# Mutating a minibinder against a DUF2190 family protein

The target is a DUF2190 family protein from a Candidatus Dojkabacteria bacterium: MAEIQFEFPRDRMRAQVGQKVDATPSLVVSATSTTVIPFGALVVYDDTDAFLCKLPTTKAHVERPLGIALHQLHCEQYEPKNSIAVMRKGRIWVEADKVTAPGDAVYIKFAEDGSAKFSSDKKDNTRLFGAMFLEKSEGGLVPIEVNFFGGVV

The starting binder is a 90-residue helical miniprotein: HPSFEEVLERLVEILKKYVPTSEDMLKIIAKAVLKYLKEKGYKVPFEMPPEVEKWFEENERFYRQYAEDILEDHPELAEEILKAVKEVNQ

Predicted complex (target, then binder):
């Protein structure tokens, strides 16, 4: 007998930023951008075209969230003009800048390089309505639940 | 004879002054605050449309957090909302 191939049950796969947390139903839309979009980033409506999205650069942009950019296999990020899968409702892994607890409100903190970070810290940050941290963490990879309410009456 | 939509429009205009977010999110927040106040025993003179009630059943974690956090952040807001609801109820 040449070999016995056991497929050990995989250890729980390490989550990746922008990966969907579970198989529960989600709302995902398509968009494009003129710039690079990292996985797990907040994207907002572009000022110039309703079918474009962009990374937020101001607090006012955070008031009009499109959603969270979903992880895509076989690439490291979304390149400009590519189709971007954006989660508007569901559960998704993101990177938090500090400690989180279940039920914490999500805030957007603009780092010194101008990038938007997910944070549990209210001070000087902009609340991202429609998002909630789901787990305790010491920062880093953490799941959030989102519902950005497209079309709700 | 106030309608749900009439009350909602009044609350969105109030909330715009305190909560920097989209108008769609303001409508959601207004619905959440009304639901929360109704649960606290305040007289709210309308019936919530069935699709809105289903949304609250599916999103209880969000709507309760919104209402509690916003009213905590803006203590004067509860009084302004209750006044607006009372005026519509006249």
């Amino acid at each position: 007998m040449a070999e016995i191939q056991f497929e050990f049950p995989r250890d729980r796969m390490r989550a990746q930023v922008g990966q969907k947390v579970d198989a529960t139903p989600s709302l995902v839309v398509s968009a494009t951008s003129t710039t690079v979009i990292p996985f797990g980033a907040l994207v907002v409506y572009d000022d110039t075209d309703a079918f474009l999205c962009k990374l937020p650069t101001t607090k006012a942009h955070v008031e009009r969230p499109l959603g969270i950019a979903l992880h895509q296999l076989h690439c490291e990020q979304y390149e400009p003009k590519n189709s971007i899968a954006v989660m508007r409702k569901g559960r998704i892994w993101v990177e938090a800048d500090k400690v989180t607890a279940p039920g914490d409100a999500v805030y957007i903190k603009f780092a010194e390089d101008g990038s938007a970070k997910f944070s549990s810290d209210k001070k000087d940050n902009t609340r991202l309505f429609g998002a909630m941290f789901l787990e305790k963490s010491e920062g880093g990879l953490v799941p959030i639940e989102v519902n950005f309410f497209g079309g709700v009456v | 004879h106030p309608s749900f939509e009439e009350v909602l429009e009044r609350l969105v205009e109030i909330l715009k002054k305190y909560v920097p977010t989209s108008e769609d999110m303001l409508k959601i927040i207004a619905k959440a605050v009304l639901k929360y106040l109704k649960e606290k025993g305040y007289k709210v003179p309308f019936e919530m449309p069935p699709e809105v009630e289903k949304w609250f059943e599916e999103n209880e974690r969000f709507y309760r957090q919104y209402a509690e956090d916003i009213l905590e952040d803006h203590p004067e807001l509860a009084e302004e909302i209750l006044k607006a609801v009372k005026e519509v109820n006249q």

The site combines target strand residues, including M132, E145 and N147, with loops carrying K122, R127, F129 and F149, plus E63 on a helix. All structures and binding effects here are computed predictions, not laboratory measurements. Each round mutates the running best and is compared with it.

## Round 1: M25G/V52Y

Binder M25, in helix 2, rests against target F129, while V52, in helix 3, grazes target V153. What follows from shrinking one and enlarging the other?

Predicted affinity is lower, and the binder cannot be placed reliably. Lost hydrophobic contact or crowding by tyrosine could be responsible.

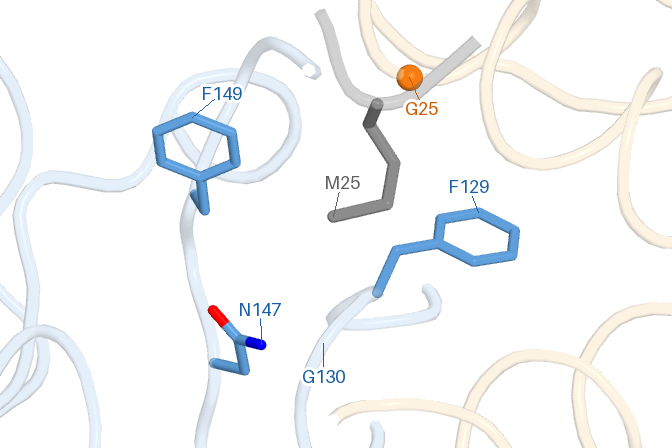
M25G near target F129, G130, N147 and F149, with the old side chain gray, the new one orange and target residues blue. Only one of the repeated predictions is pictured each time, with dashes for its possible hydrogen bonds; some don't hold up in repeat predictions, and the text doesn't count them.

## Round 2: T21A

Binder T21 lies in a loop against target F129. Does its hydroxyl matter?

Alanine comes out ahead in the prediction, and T21A is carried forward. A21 still touches F129, so a small nonpolar group may suit the aromatic ring better than a partly polar one.

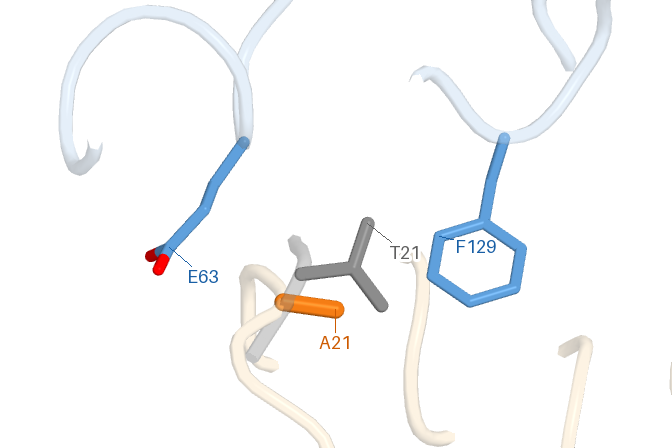
T21A with target E63 and F129.

## Round 3: W55Y

In the running best, W55 of helix 3 only brushes target N147. How does a smaller aromatic fare?

It is disfavored by the calculation. Y55 meets target F149 and V152, while binder Q65 leaves target A105. These contacts do not clearly explain the result.

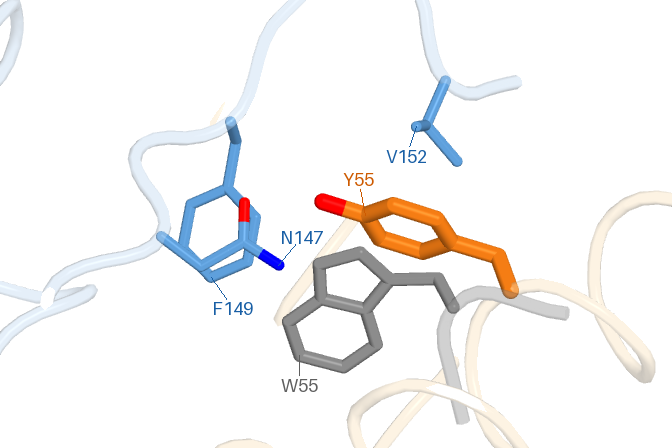
W55Y with target N147, F149 and V152.

## Round 4: Y66F

Binder Y66, in helix 4, leans on target F129 and hydrogen-bonds to the G130 backbone. What happens without its hydroxyl?

The result is a predicted loss. F66 touches target F129, G130 and F149 but cannot make that bond, and binder A21 loses F129. A new bond from binder K31 to the target V153 backbone apparently does not compensate.

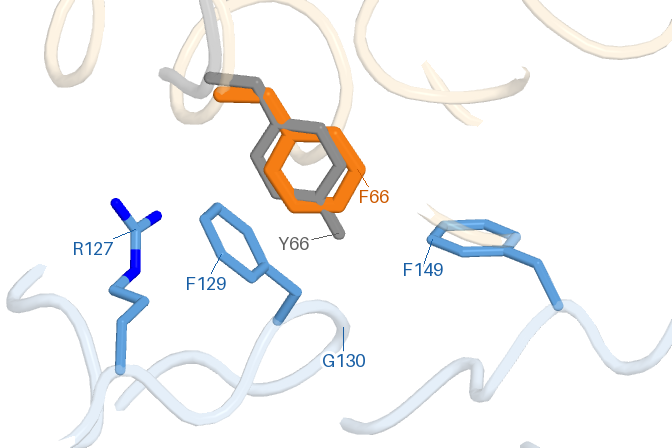
Y66F with target R127, F129, G130 and F149.

## Round 5: P20Y

Binder loop residue P20 makes glancing contact with target E63. What does a large ring do here?

The variant is a poorer predicted binder, with no dependable binding position. Proline's rigidity may help shape this loop, or tyrosine may not fit.

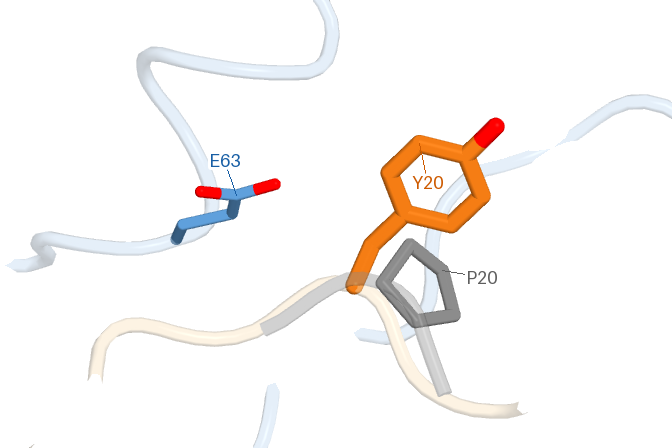
P20Y with target E63.

## Round 6: F4M/W55Y

Binder F4, in helix 1, makes no lasting target contact, and W55 skims target N147. How do the mutations fare together?

The pair is favored by the calculation and joins the running best. The binder repositions, with Y55 lying against target N147 and F149 and hydrogen-bonding to the N147 backbone. Binder D24 gains target F149 and G150, and the F62 backbone bonds to target R127, while binder Q65 loses its hold on target G103, A105 and R127.

Since W55Y alone falls behind, F4M makes the difference in this pairing. M4 does not engage the target, so it may act through the binder's internal packing.

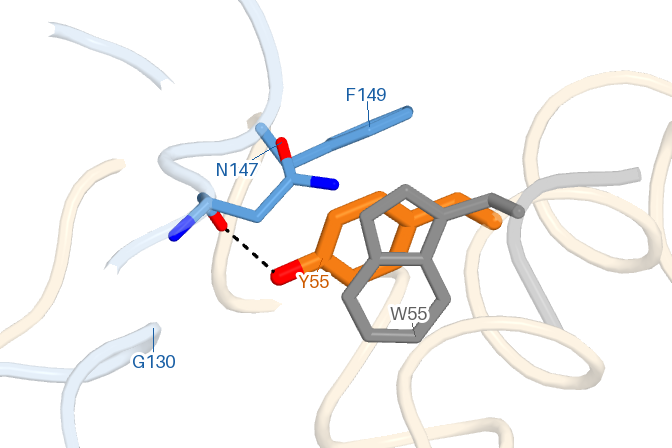
W55Y with target G130, N147 and F149.

## Round 7: V33I

V33, in binder helix 2, has no consistent contact with the target. Does an extra methylene matter?

Predicted affinity is higher, so V33I is kept. I33 also stays clear of the target. Better packing within the binder is possible, but the contacts offer no explanation.

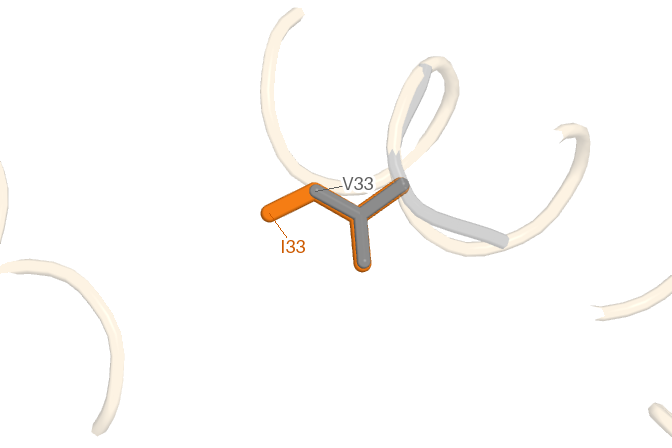
V33I, with no target residue near enough to show.

## Round 8: K27R

Binder K27, in helix 2, has no regular target partner. What comes of exchanging one positive side chain for another?

Arginine comes out behind in the prediction. It finds no partner either, but the binder moves: M25 and V52 lose target F149, and D24 loses target G150. Binder R61 also approaches the like-charged target R91. These changes may outweigh new bonds from binder Q65 and Y66 to the target backbone.

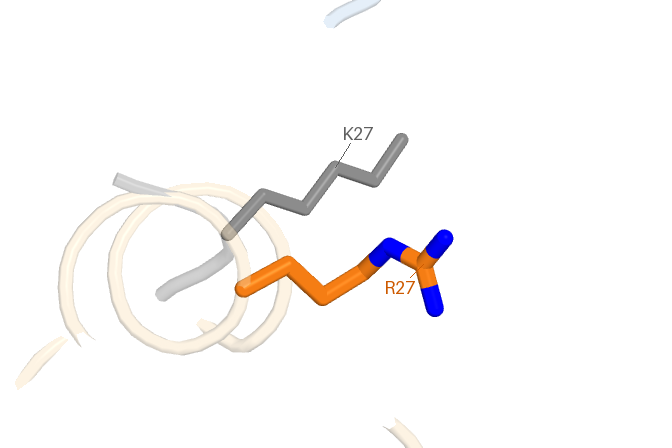
K27R, with no target residue near enough to show.

## Round 9: D24E

D24, in binder helix 2, touches target F149 and G150 and hydrogen-bonds to the G151 backbone. Is a longer acid equivalent?

Predicted affinity is far lower. E24 still touches F149 and G150 but lacks the hydrogen bond, and binder V52 loses F149. Aspartate's shorter reach probably positions the carboxylate for that bond.

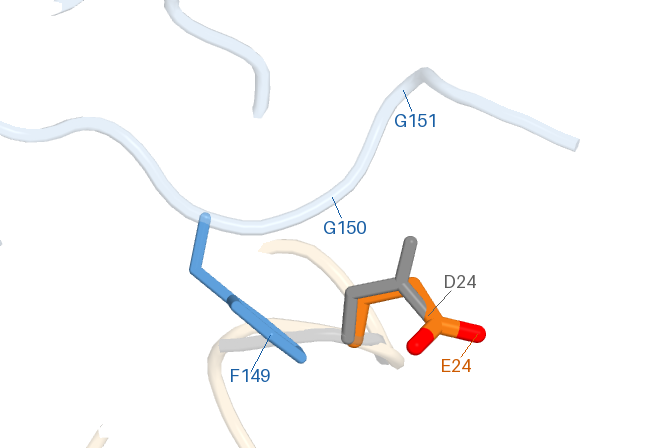
D24E with target F149, G150 and G151.

## Round 10: F62L/D73L

Binder F62, in helix 3, covers target G130, A131, M132, E145, V146 and N147, and its backbone bonds to R127. D73, in helix 4, forms a salt bridge with target K122. What does leucine do at both positions?

It brings a large predicted loss and leaves the binding arrangement uncertain. Leucine offers neither a broad, flat ring nor a charge, and either absence could matter.

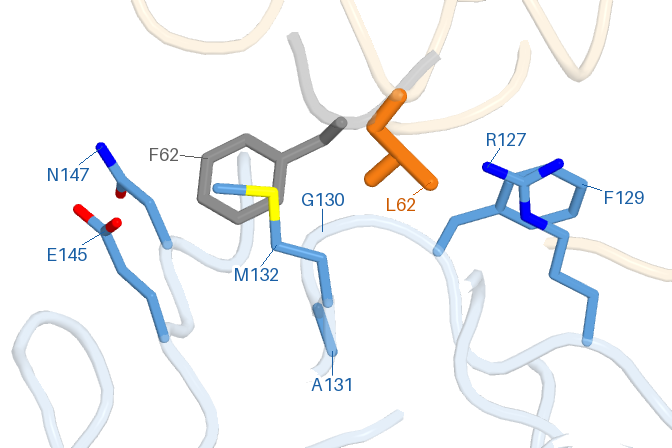
F62L, with the variant overlaid on the earlier design's pose, beside target R127, F129, G130, A131, M132, E145 and N147.

## Round 11: V44I

Binder V44 sits in a loop without persistent target contact. How does isoleucine compare?

The variant is a poorer predicted binder. I44 stays off the target, yet the binder settles differently: D24 loses target G150, V52 loses target F149, and Y55 loses its bond to the target N147 backbone. Binder Q65 and Y66 gain hydrogen bonds, apparently a poor trade.

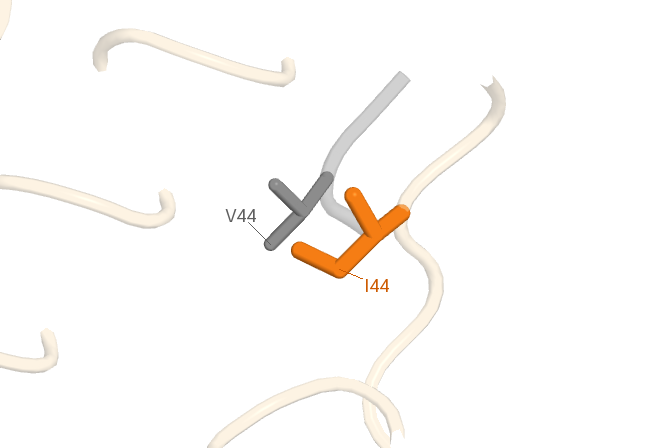
V44I, with no target residue near enough to show.

## Round 12: E57K

E57, in binder helix 3, does not regularly meet the target. What does reversing its charge do?

The mutation is strongly disfavored by the calculation. K57 makes no lasting contact, but the binder shifts. M25 and V52 leave target F149, and Y55 loses its N147 backbone bond while reaching target V152. Altered charge interactions within helix 3 might underlie the movement.

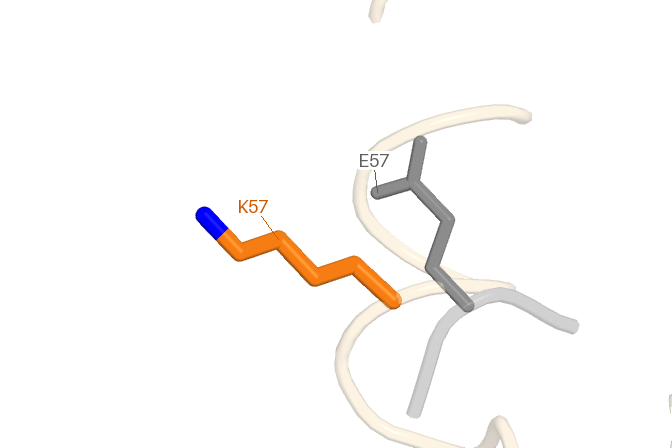
E57K, with no target residue near enough to show.

## Round 13: S22H/M25D

Binder loop residue S22 shares a backbone-to-backbone hydrogen bond with target E63, and M25 touches target F129 and F149. How do histidine and aspartate fare here?

They come out far behind in the prediction, with no trustworthy placement of the binder. A charge between aromatic rings is probably costly, though histidine may also disturb the loop.

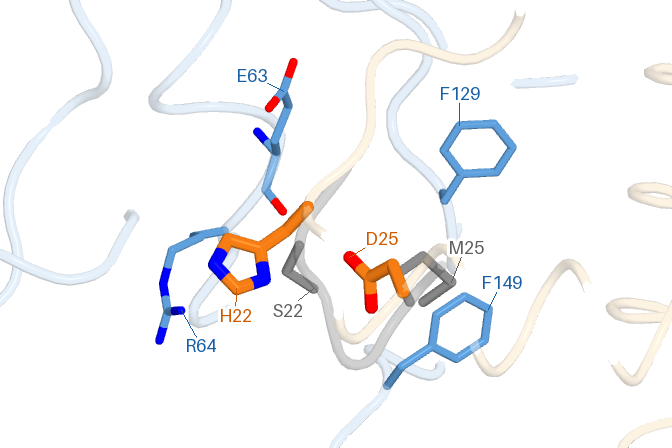
S22H/M25D with target E63, R64, F129 and F149.

## Round 14: I28V/V52L

Binder I28, in helix 2, and V52 both contact target F149. What if the first shrinks and the second grows?

The variant is a much poorer predicted binder. Both new side chains still touch F149, so the contacts do not explain it, and neither mutation can be singled out.

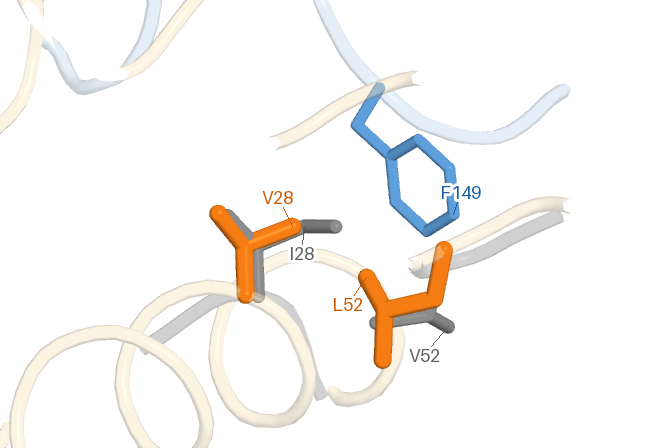
I28V/V52L with target F149.

## Round 15: M25G

Binder M25 spans target F129 and F149. What does removing its side chain do on its own?

Predicted affinity is much lower, and no reliable complex emerges. Glycine removes a hydrophobic bridge and may weaken helix 2. A need for nonpolar bulk here also fits rounds 1 and 13.

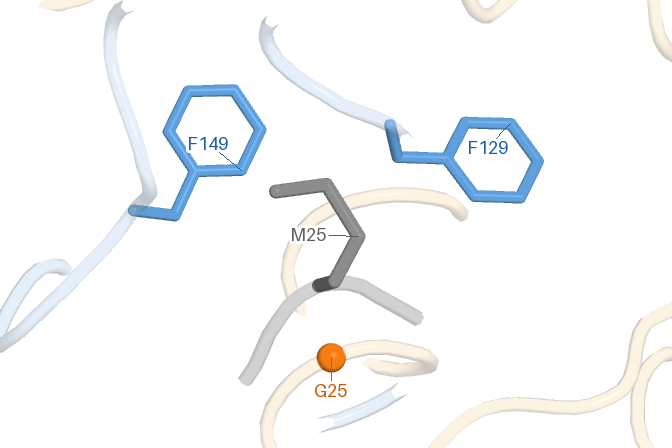
M25G with target F129 and F149.

## Round 16: R61L/Y66D

Binder R61, in helix 3, lies along target M132 and forms a salt bridge with E145. Y66 now rests on target R127 and F129. What follows from removing one charge and adding another?

The pair gives a large predicted loss. D66 forms a salt bridge with R127 and still touches F129, but L61 loses E145 and hardly reaches M132. The binder moves, taking D24 and V52 off target F149. The new salt bridge apparently cannot offset these losses, which either mutation could cause.

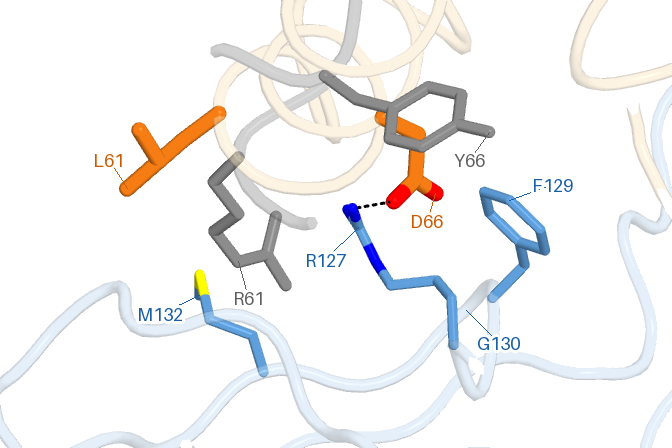
R61L/Y66D, with the old binder overlaid on the new pose, beside target R127, F129, G130 and M132.

## Round 17: K27R/I28V

Binder K27 has no regular target partner, while its neighbor I28 contacts target F149. How do these mutations fare in combination?

They yield a predicted gain, and both are retained. R27 stays off the target and V28 keeps F149. K27R alone is disfavored, so I28V helps in this pairing, though the contacts do not show why. Its earlier pairing with V52L shows that the benefit cannot be assumed elsewhere.

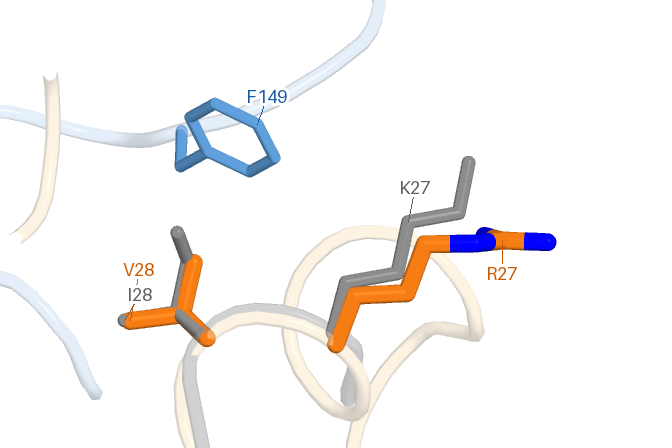
K27R/I28V with target F149.

## Round 18: F62D

Binder F62 covers the target patch formed by G130 to M132 and E145 to N147. What does aspartate do in its place?

Predicted affinity is far lower, and the binder's position becomes uncertain. Aspartate removes the ring and probably puts negative charge near target E145. Together with round 10, this suggests that the patch prefers a broad aromatic side chain.

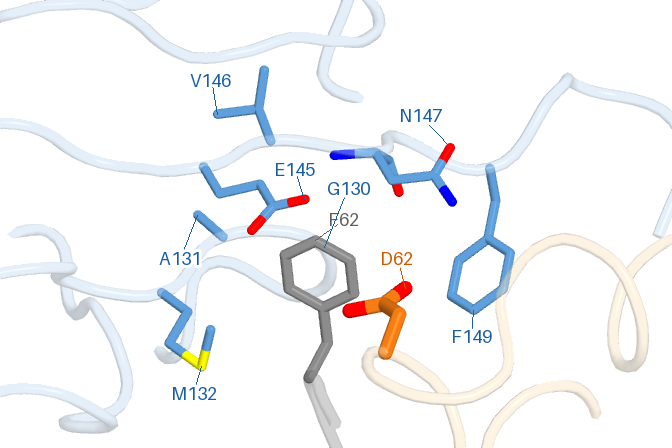
F62D with target G130, A131, M132, E145, V146, N147 and F149.

## The final design

The overall best carries F4M/T21A/K27R/I28V/V33I/W55Y. It is a far better predicted binder than the start, with a confidently modelled interface.

Its sequence is: HPSMEEVLERLVEILKKYVPASEDMLRVIAKAILKYLKEKGYKVPFEMPPEVEKYFEENERFYRQYAEDILEDHPELAEEILKAVKEVNQ

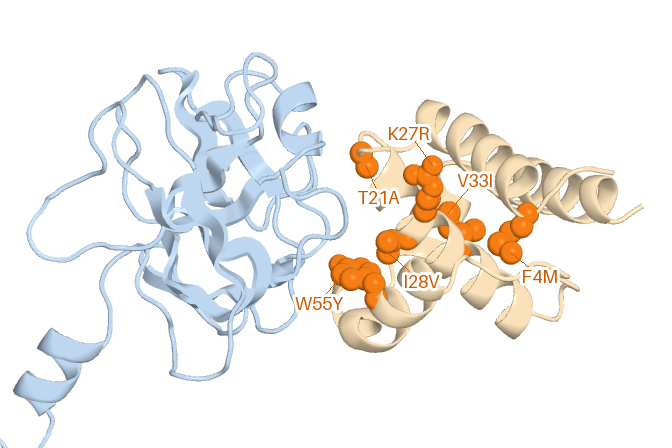
The final complex, with the target pale blue, the binder pale orange and side chains that differ from the start as orange spheres.

## What this target wants from a binder

The predictions favor nonpolar cover for target F129 and F149. Binder M25 bridges them, with small A21 and aromatic Y66 against F129, and V28, V52 and Y55 around F149. They also favor an aromatic ring at binder position 62, over the patch around target M132 and V146.

Among polar contacts, the predictions favor short D24 bonding to the target G151 backbone and, alongside M4, Y55 bonding to the target N147 backbone. The salt bridges from binder R61 to target E145 and from D73 to target K122 persist, though neither is tested alone.

The calculations argue against glycine or aspartate at binder position 25, losing the ring at 62, lengthening D24, tyrosine at 20, removing the Y66 hydroxyl and reversing the charge at 57. They also favor checking mutations in combination and beyond the interface, since several disfavored ones loosen the modelled contacts around target F149 without touching the target themselves.